# Shaping a nanobody against gluconolactonase

Our target is gluconolactonase from Zymomonas mobilis: NGSTIGKITKFSPRLDAILDVSTPIEVIASDIQWSEGPVWVKNGNFLLFSDPPANIMRKWTPDAGVSIFLKPSGHAEPIPAGQFREPGSNGMKVGPDGKIWVADSGTRAIMKVDPVTRQRSVVVDNYKGKRFNSPNDLFFSKSGAVYFTDPPYGLTNLDESDIKEMNYNGVFRLSPDGRLDLIEAGLSRPNGLALSPDETKLYVSNSDRASPNIWVYSLDSNGLPTSRTLLRNFRKEYFDQGLAGLPDGMNIDKQGNLFASAPGGIYIFAPDGECLGLISGNPGQPLSNCCFGEKGQTLFISASHNVVRVRTKTFG

Our starting nanobody is: QVQLQESGGGLVQPGSSLRLSCAASGFTFSSYWMHWVRQAPGKGPEWVSSISYSGSSTNYATSVKGRFSISRDNPSKTLYLQMNSLRPEDSAVYYCARESGYDRFESGSYYFDYRGQGTQVTVSS

Co-folded model of the target and the binder:
Amino acid sequence: NGSTIGKITKFSPRLDAILDVSTPIEVIASDIQWSEGPVWVKNGNFLLFSDPPANIMRKWTPDAGVSIFLKPSGHAEPIPAGQFREPGSNGMKVGPDGKIWVADSGTRAIMKVDPVTRQRSVVVDNYKGKRFNSPNDLFFSKSGAVYFTDPPYGLTNLDESDIKEMNYNGVFRLSPDGRLDLIEAGLSRPNGLALSPDETKLYVSNSDRASPNIWVYSLDSNGLPTSRTLLRNFRKEYFDQGLAGLPDGMNIDKQGNLFASAPGGIYIFAPDGECLGLISGNPGQPLSNCCFGEKGQTLFISASHNVVRVRTKTFG
Amino acid sequence: QVQLQESGGGLVQPGSSLRLSCAASGFTFSSYWMHWVRQAPGKGPEWVSSISYSGSSTNYATSVKGRFSISRDNPSKTLYLQMNSLRPEDSAVYYCARESGYDRFESGSYYFDYRGQGTQVTVSS
Repeated sequence: NGSTIGKITKFSPRLDAILDVSTPIEVIASDIQWSEGPVWVKNGNFLLFSDPPANIMRKWTPDAGVSIFLKPSGHAEPIPAGQFREPGSNGMKVGPDGKIWVADSGTRAIMKVDPVTRQRSVVVDNYKGKRFNSPNDLFFSKSGAVYFTDPPYGLTNLDESDIKEMNYNGVFRLSPDGRLDLIEAGLSRPNGLALSPDETKLYVSNSDRASPNIWVYSLDSNGLPTSRTLLRNFRKEYFDQGLAGLPDGMNIDKQGNLFASAPGGIYIFAPDGECLGLISGNPGQPLSNCCFGEKGQTLFISASHNVVRVRTKTFG
Repeated sequence: QVQLQESGGGLVQPGSSLRLSCAASGFTFSSYWMHWVRQAPGKGPEWVSSISYSGSSTNYATSVKGRFSISRDNPSKTLYLQMNSLRPEDSAVYYCARESGYDRFESGSYYFDYRGQGTQVTVSS
């Protein structure tokens, strides 16, 4: 395919071990209302991604291009008038059970989808009897625990939604045995998250333009946060440079390099926190989330109306 | 320089149909999502409809869904809005607009870097 977007900017020679700045950012899907939450399904070799405002989960393969995988992907139709901004699914990961686990903004739940039968079922939809806001993203530990974020982006009027039951926007950890912990209640807009490969760190993005931060939480042996530090604040990029996006989705490679959406594109941070490079879309085009796929050396990126891919030297 | 020019408005009775056109020039038309926005007197702009690059994906405001149809012809660089079953509340100046962004995190509103002068649609009972 001949279509490409954007550019890659090198901030450190350490980027050279991760990707070649001359590598094209290839468009693999177009005409998407808004792409989000890509996940590579190894068993079957295909990409899934969400289109949250369209309420569609879409499938891509190189041979067939884009097709509908689930419609609706989130909230059952008809959508209650005035209650949802984004009724569809969002972040997705393949779980330890081989099913697609979904931060389902419109269903207001963590859901799972059988990738063969496409049957949907609820994993968890409440904490202490209160419904989640609109889960946005999730990430698995090696033991099968899942961390997920619960900002109000699916709900009309956000924090002031008539149907919002919690007075916070939480980050949660669901253990394999079903214990649900609220691990952070103080972020205004928790969004993307990822674990370091040794699981000593949890990265969480905050999509609030007043506090557009990526935080790093130190984790204890039970996978619970003990402290946090600021990886990066993006106020300058958002307000001064006018770059598109806010801190959003993220993923991590096997070496611990973080690939994180923020104003300007996907930033690449080394495990020590040094910013190595930036993958950008066209001017004004946010890059919202990413996943590794194929043989682990393809980074798939949700890029507003497009889905794109970048070849990497590193393995996801 | 980017230009968008709307036409096809007029005064019609309730239940009538109109087809609006928007002629685009000065940019690669097929590279942009395009929108219709309308503005009634004394009110703020109201988003009406959007259409994808190729025309394969379309979206509508709840108030017009099922009655309005957006389309585009990329070779002629023209955007269309077919408006059926018109109601008095559809009376407004209609603008075609080029998408430049989307505020997904706050307003849920599209940004437009260019729009035309508009075409008046009046539906009188």

Let's begin with the site, numbering each chain sequentially rather than by an antibody scheme. The binder's CDR1 and CDR2 meet a target patch formed by D31, I32, Q33 and H305. Its CDR3 reaches past target W34 toward the acidic E36, E86 and D248, with Y153 and L246 alongside.

All structures and binding effects here are model predictions, and experiments might tell a different story. Each design mutates the best one so far, the incumbent, and is compared with it.

## 1. S56Y, N59T, Y102L, E106W

Together, S56Y, N59T, Y102L and E106W give a far poorer predicted binder. Originally, binder Y102 rests on target W34, N59 lies against Q33, and S56 grazes D31. Binder E106 touches target R209 but sits near the like-charged D208. The mutant cannot be placed reliably, so we cannot tell which change matters, and we keep the starting design.

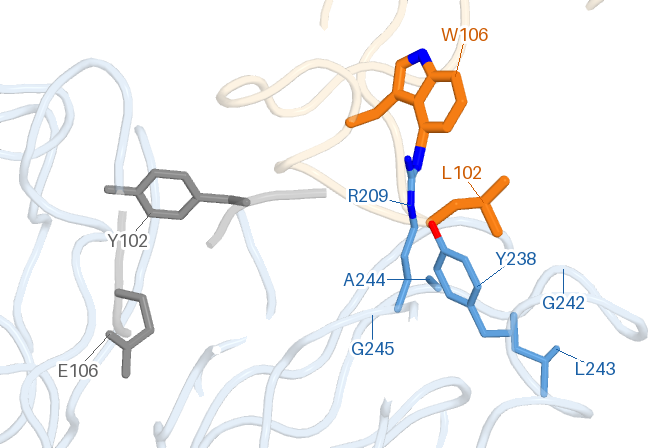
Y102L and E106W near target R209, Y238 and L243, with the old binder overlaid on the new pose, old side chains gray, new ones orange and target residues blue. Only one of the repeated predictions is pictured each time, with dashes for its possible hydrogen bonds; the description keeps to bonds found in a majority of the models.

## 2. W33S, S100Y, F105S

W33S, S100Y and F105S come out far behind in the prediction. In the incumbent, W33 covers the target's D31 patch, F105 lies against target Y153 and L246, and S100 hardly reaches the target. No dependable pose emerges for the mutant. Trading two aromatic rings for serines plausibly removes too much contact surface.

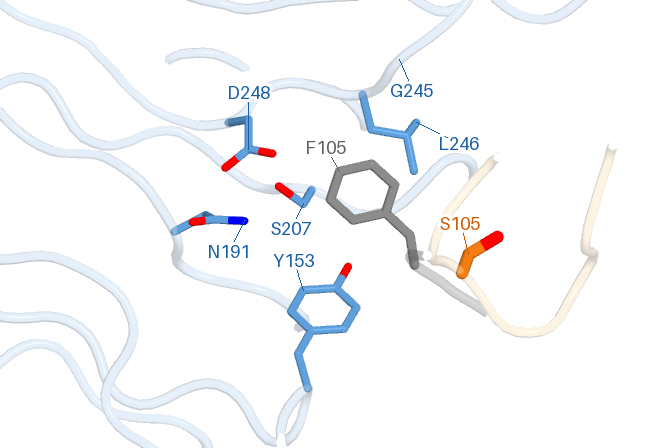
F105S among target Y153, L246 and D248.

## 3. S31N, S50V, T62Y, F105Y

With S31N, S50V, T62Y and F105Y, predicted binding is improved, and we have a new incumbent. Binder Y105 keeps phenylalanine's contacts and adds a hydrogen bond to target D248, a natural partner for a hydroxyl. V50 and Y62 now brush target Q33 and I79, respectively, while N31 makes no lasting contact.

Elsewhere, binder N59 and Y110 gain hydrogen bonds to target Q33, although E99 and R104 lose some packing. The hydroxyl is an attractive explanation, but four mutations share this result.

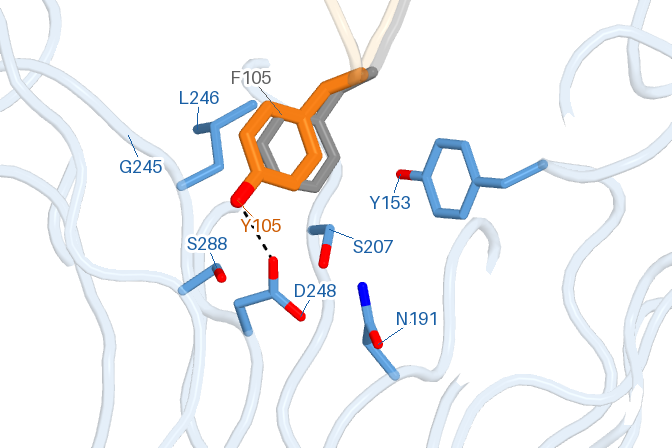
F105Y with target Y153, S207, L246 and D248.

## 4. W33V, E99L, Y105H

W33V, E99L and Y105H are predicted to impair binding severely, and we drop them. With no trustworthy pose, we reason from the old contacts. Valine covers less surface than tryptophan, leucine cannot reproduce E99's hydrogen bond to target H305, and histidine may fall short of target D248.

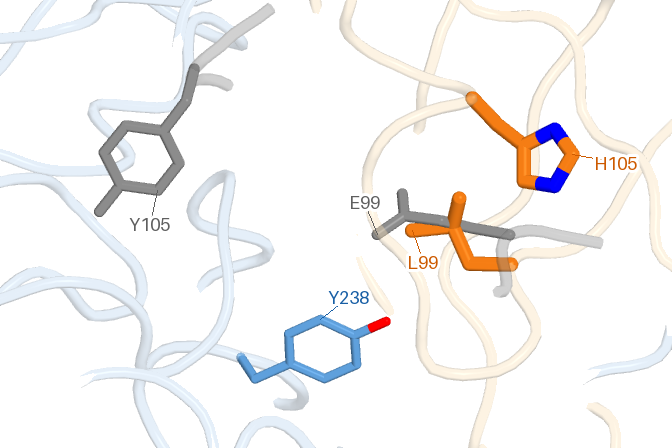
Y105H and E99L with target Y238, the old binder superimposed on the new pose.

## 5. V50I, Y62T, R104K

V50I, Y62T and R104K make a better predicted binder, and all three carry forward. The longer I50 settles against target Q33, which valine only skims, while T62 remains at the fringe. K104 keeps salt bridges to target E36 and D248 but loses the one to E86. Fuller packing at position 50 may outweigh that loss.

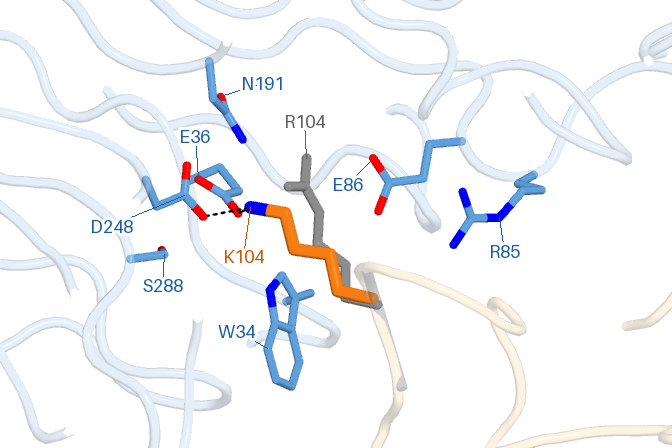
R104K among target W34, E36, E86 and D248.

## 6. Y53R, G101S, K104R

Y53R, G101S and K104R leave predicted binding essentially unchanged, so the incumbent stays. Binder R104 regains the bridge to target E86. Position 53 bonds to target D31 through its backbone, which either residue can do, and S101, like glycine, finds no steady partner. Notice that an extra salt bridge does not guarantee a gain.

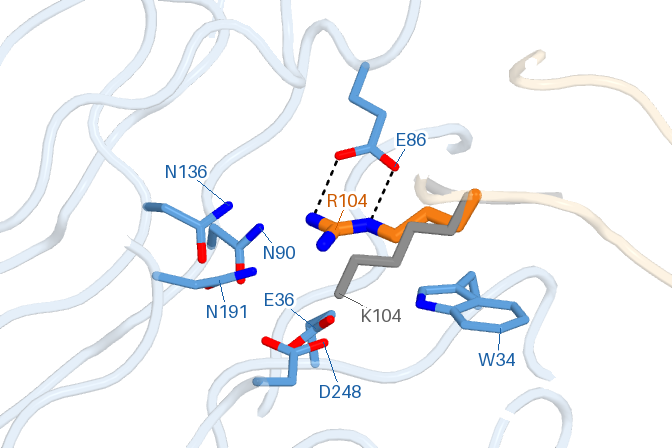
K104R with target W34, E36, E86 and D248.

## 7. S57E, Y102L

Predicted binding is sharply reduced by S57E and Y102L, and neither is kept. The incumbent's S57 hydrogen-bonds to the backbone of target D31, so glutamate would bring a negative charge beside an acid. Leucine also removes the ring that meets target W34, as in design 1. Either could be responsible, and the mutant's placement is too uncertain to decide.

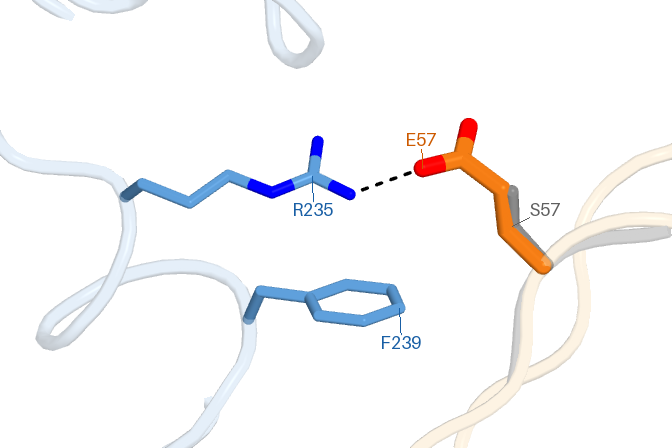
S57E with target R235 and F239, the old binder overlaid on the new pose.

## 8. S54T, K104R

S54T and K104R come out about level in the prediction and are not adopted. Binder T54 preserves serine's hydrogen bonds to target D31 and adds some packing, while R104 again reaches target E86. Threonine's extra methyl group appears tolerated, without evident benefit.

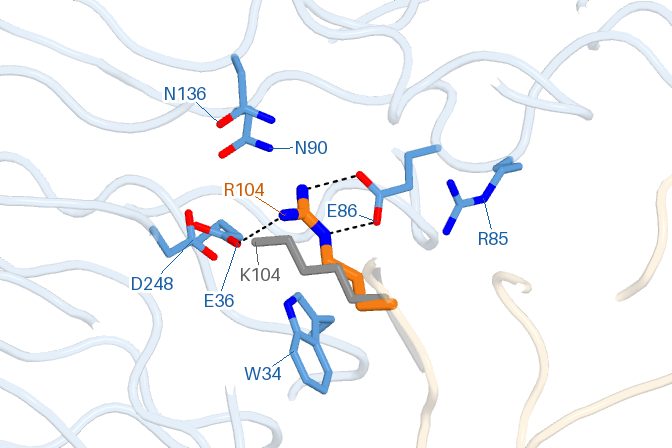
K104R beside target E36, R85, E86 and D248.

## 9. K104R, S107A

Pairing K104R with S107A gives a slightly poorer predicted binder, so the incumbent holds. This time R104 bridges to target E36 and E86 but loses D248. Binder position 107 only grazes target R85, before and after. The shifted bridge or the missing hydroxyl could account for the small cost.

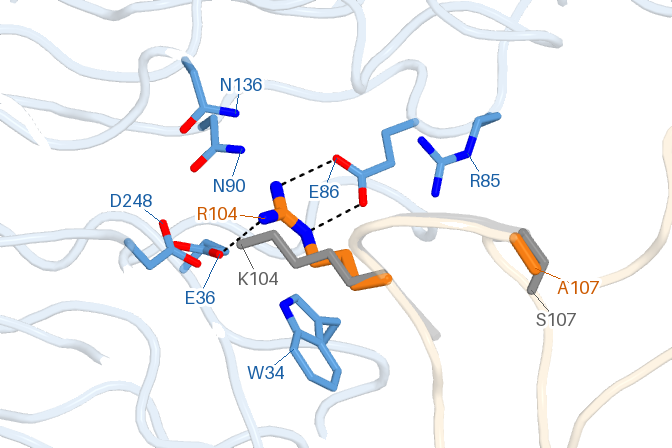
K104R and S107A with target E36, R85, E86 and D248.

## 10. N31S, Y53R, K104R

N31S, Y53R and K104R come out ahead in the prediction, making this the incumbent. Binder R104 engages target E36, E86 and D248 together, a task suited to arginine's broad, positive guanidinium group. R53 keeps its backbone bond to target D31.

Compare design 6, which has both arginines too. Here the binder has S31 and G101 in place of N31 and S101. Neither position steadily touches the target, so the contacts leave the difference unexplained.

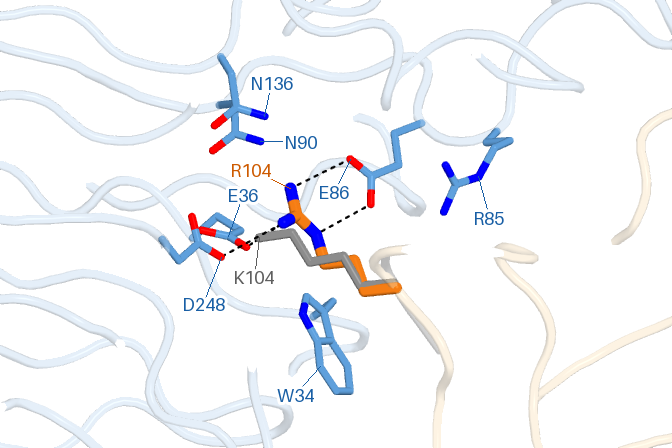
K104R surrounded by target W34, E36, E86 and D248.

## 11. R53Y, G101H, Y111T

R53Y, G101H and Y111T are predicted to impair binding and are set aside. The backbone bond from position 53 to target D31 survives, and binder positions 101 and 111 have no stable target contact either way. The cost may lie in CDR3's shape, or in losing a positive charge near D31.

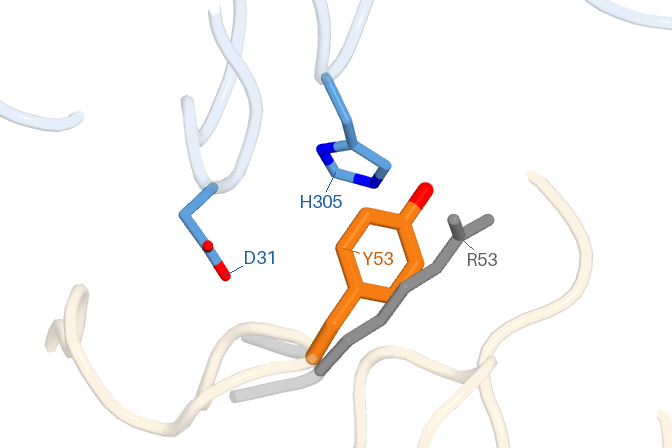
R53Y beside target D31 and H305.

## 12. W33Y, R53Y, Y111T

W33Y, R53Y and Y111T fall far behind the incumbent in the prediction. Binder Y33 still meets target D31 and H305 and bonds to the I32 backbone, but loses tryptophan's packing against I32 and Q33. Although Y53 adds some contact, binder S57 loses its bond to target D31, and K65 its salt bridge to target E77. Design 11 shares two of these mutations and suffers less, which points toward W33Y.

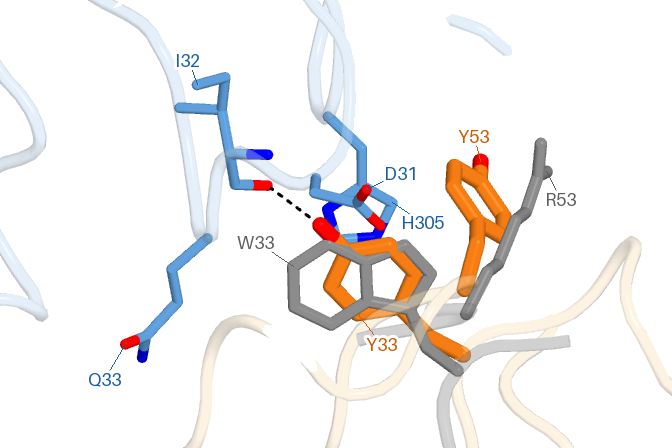
W33Y and R53Y with target D31, I32, Q33 and H305.

## 13. S31N, S57T, G101A

With S31N, S57T and G101A, predicted binding is reduced, and we keep the incumbent. Binder T57 retains the bond to the target's D31 backbone, while N31 and A101 have no consistent target partners. The contacts offer no clear cause, though replacing glycine may restrict how CDR3 bends.

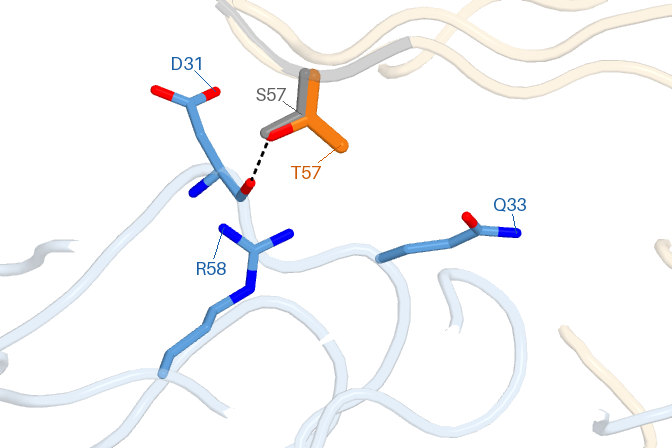
S57T near target D31, Q33 and R58.

## 14. R53Y, T62I, Y111T

R53Y, T62I and Y111T yield a poorer predicted binder and go no further. Yet contacts grow: binder Y53 leans on target S30, I62 sits more fully against target I79 and A81, and Y102 bonds to target E86. All three designs combining R53Y with Y111T lose ground, so that pair is suspect, although we cannot separate its members.

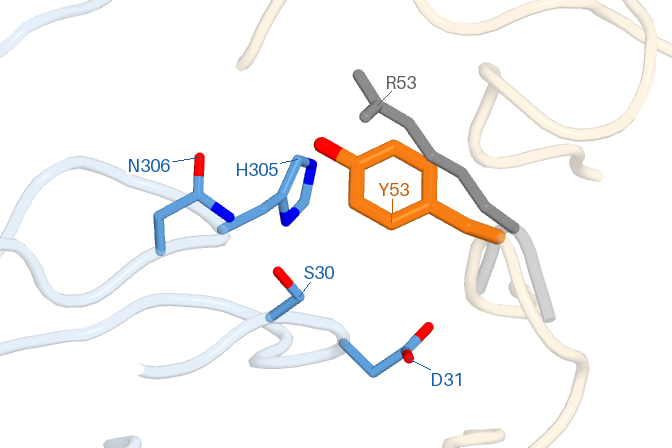
R53Y with target S30, D31 and H305.

## 15. S31N, S57T, G101S

S31N, S57T and G101S come out slightly behind in the prediction, leaving the incumbent in place. Binder T57 again holds the target's D31 backbone, and the other two lack steady contacts. Only position 101 differs from design 13, so serine seems less costly there than alanine, for reasons the contacts do not reveal.

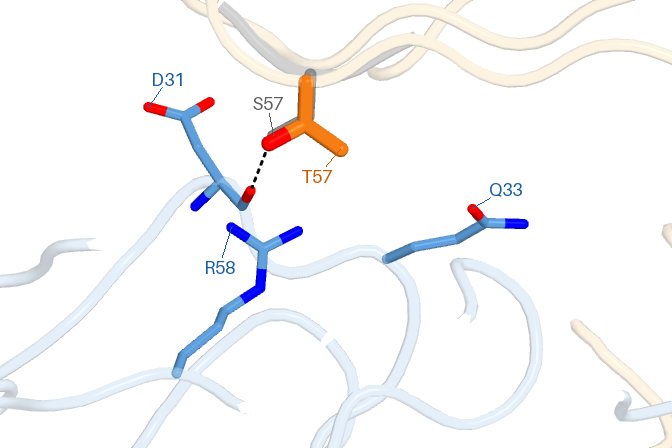
S57T alongside target D31, Q33 and R58.

## What this target wants

Design 10 is our overall best, and a far better predicted binder than the start. Its net mutations are S50I, Y53R and F105Y, giving: QVQLQESGGGLVQPGSSLRLSCAASGFTFSSYWMHWVRQAPGKGPEWVSIISRSGSSTNYATSVKGRFSISRDNPSKTLYLQMNSLRPEDSAVYYCARESGYDRYESGSYYFDYRGQGTQVTVSS

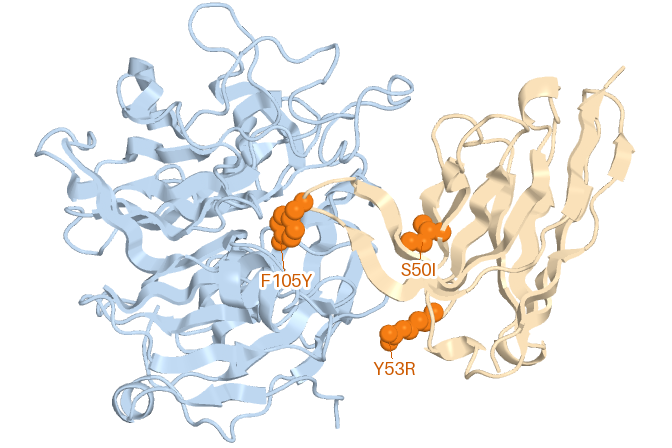
The whole final complex, with the target pale blue, the binder pale orange and side chains that differ from the start as orange spheres.

Around target D31 to Q33, the predictions favor tryptophan at binder position 33, isoleucine at 50, and small hydroxyl side chains at 52, 54, 56 and 57 that bond to D31. Binder N59 and Y110 bond to target Q33, and E99 to target H305. Position 53 bonds through its backbone, with arginine's advantage never isolated.

In CDR3, they favor an aromatic residue at 102 against target W34, a positive charge at 104 among the target's acids, and tyrosine at 105 to combine packing with a bond to target D248. Both lysine and arginine serve at 104.

They disfavor combinations that shrink the binder's aromatics at 33, 102, 105 or 111, or put an acid at 57, and no design replacing G101 comes out ahead. Because these mutations arrive in groups, each preference remains an inference, and added contacts alone do not ensure better predicted binding.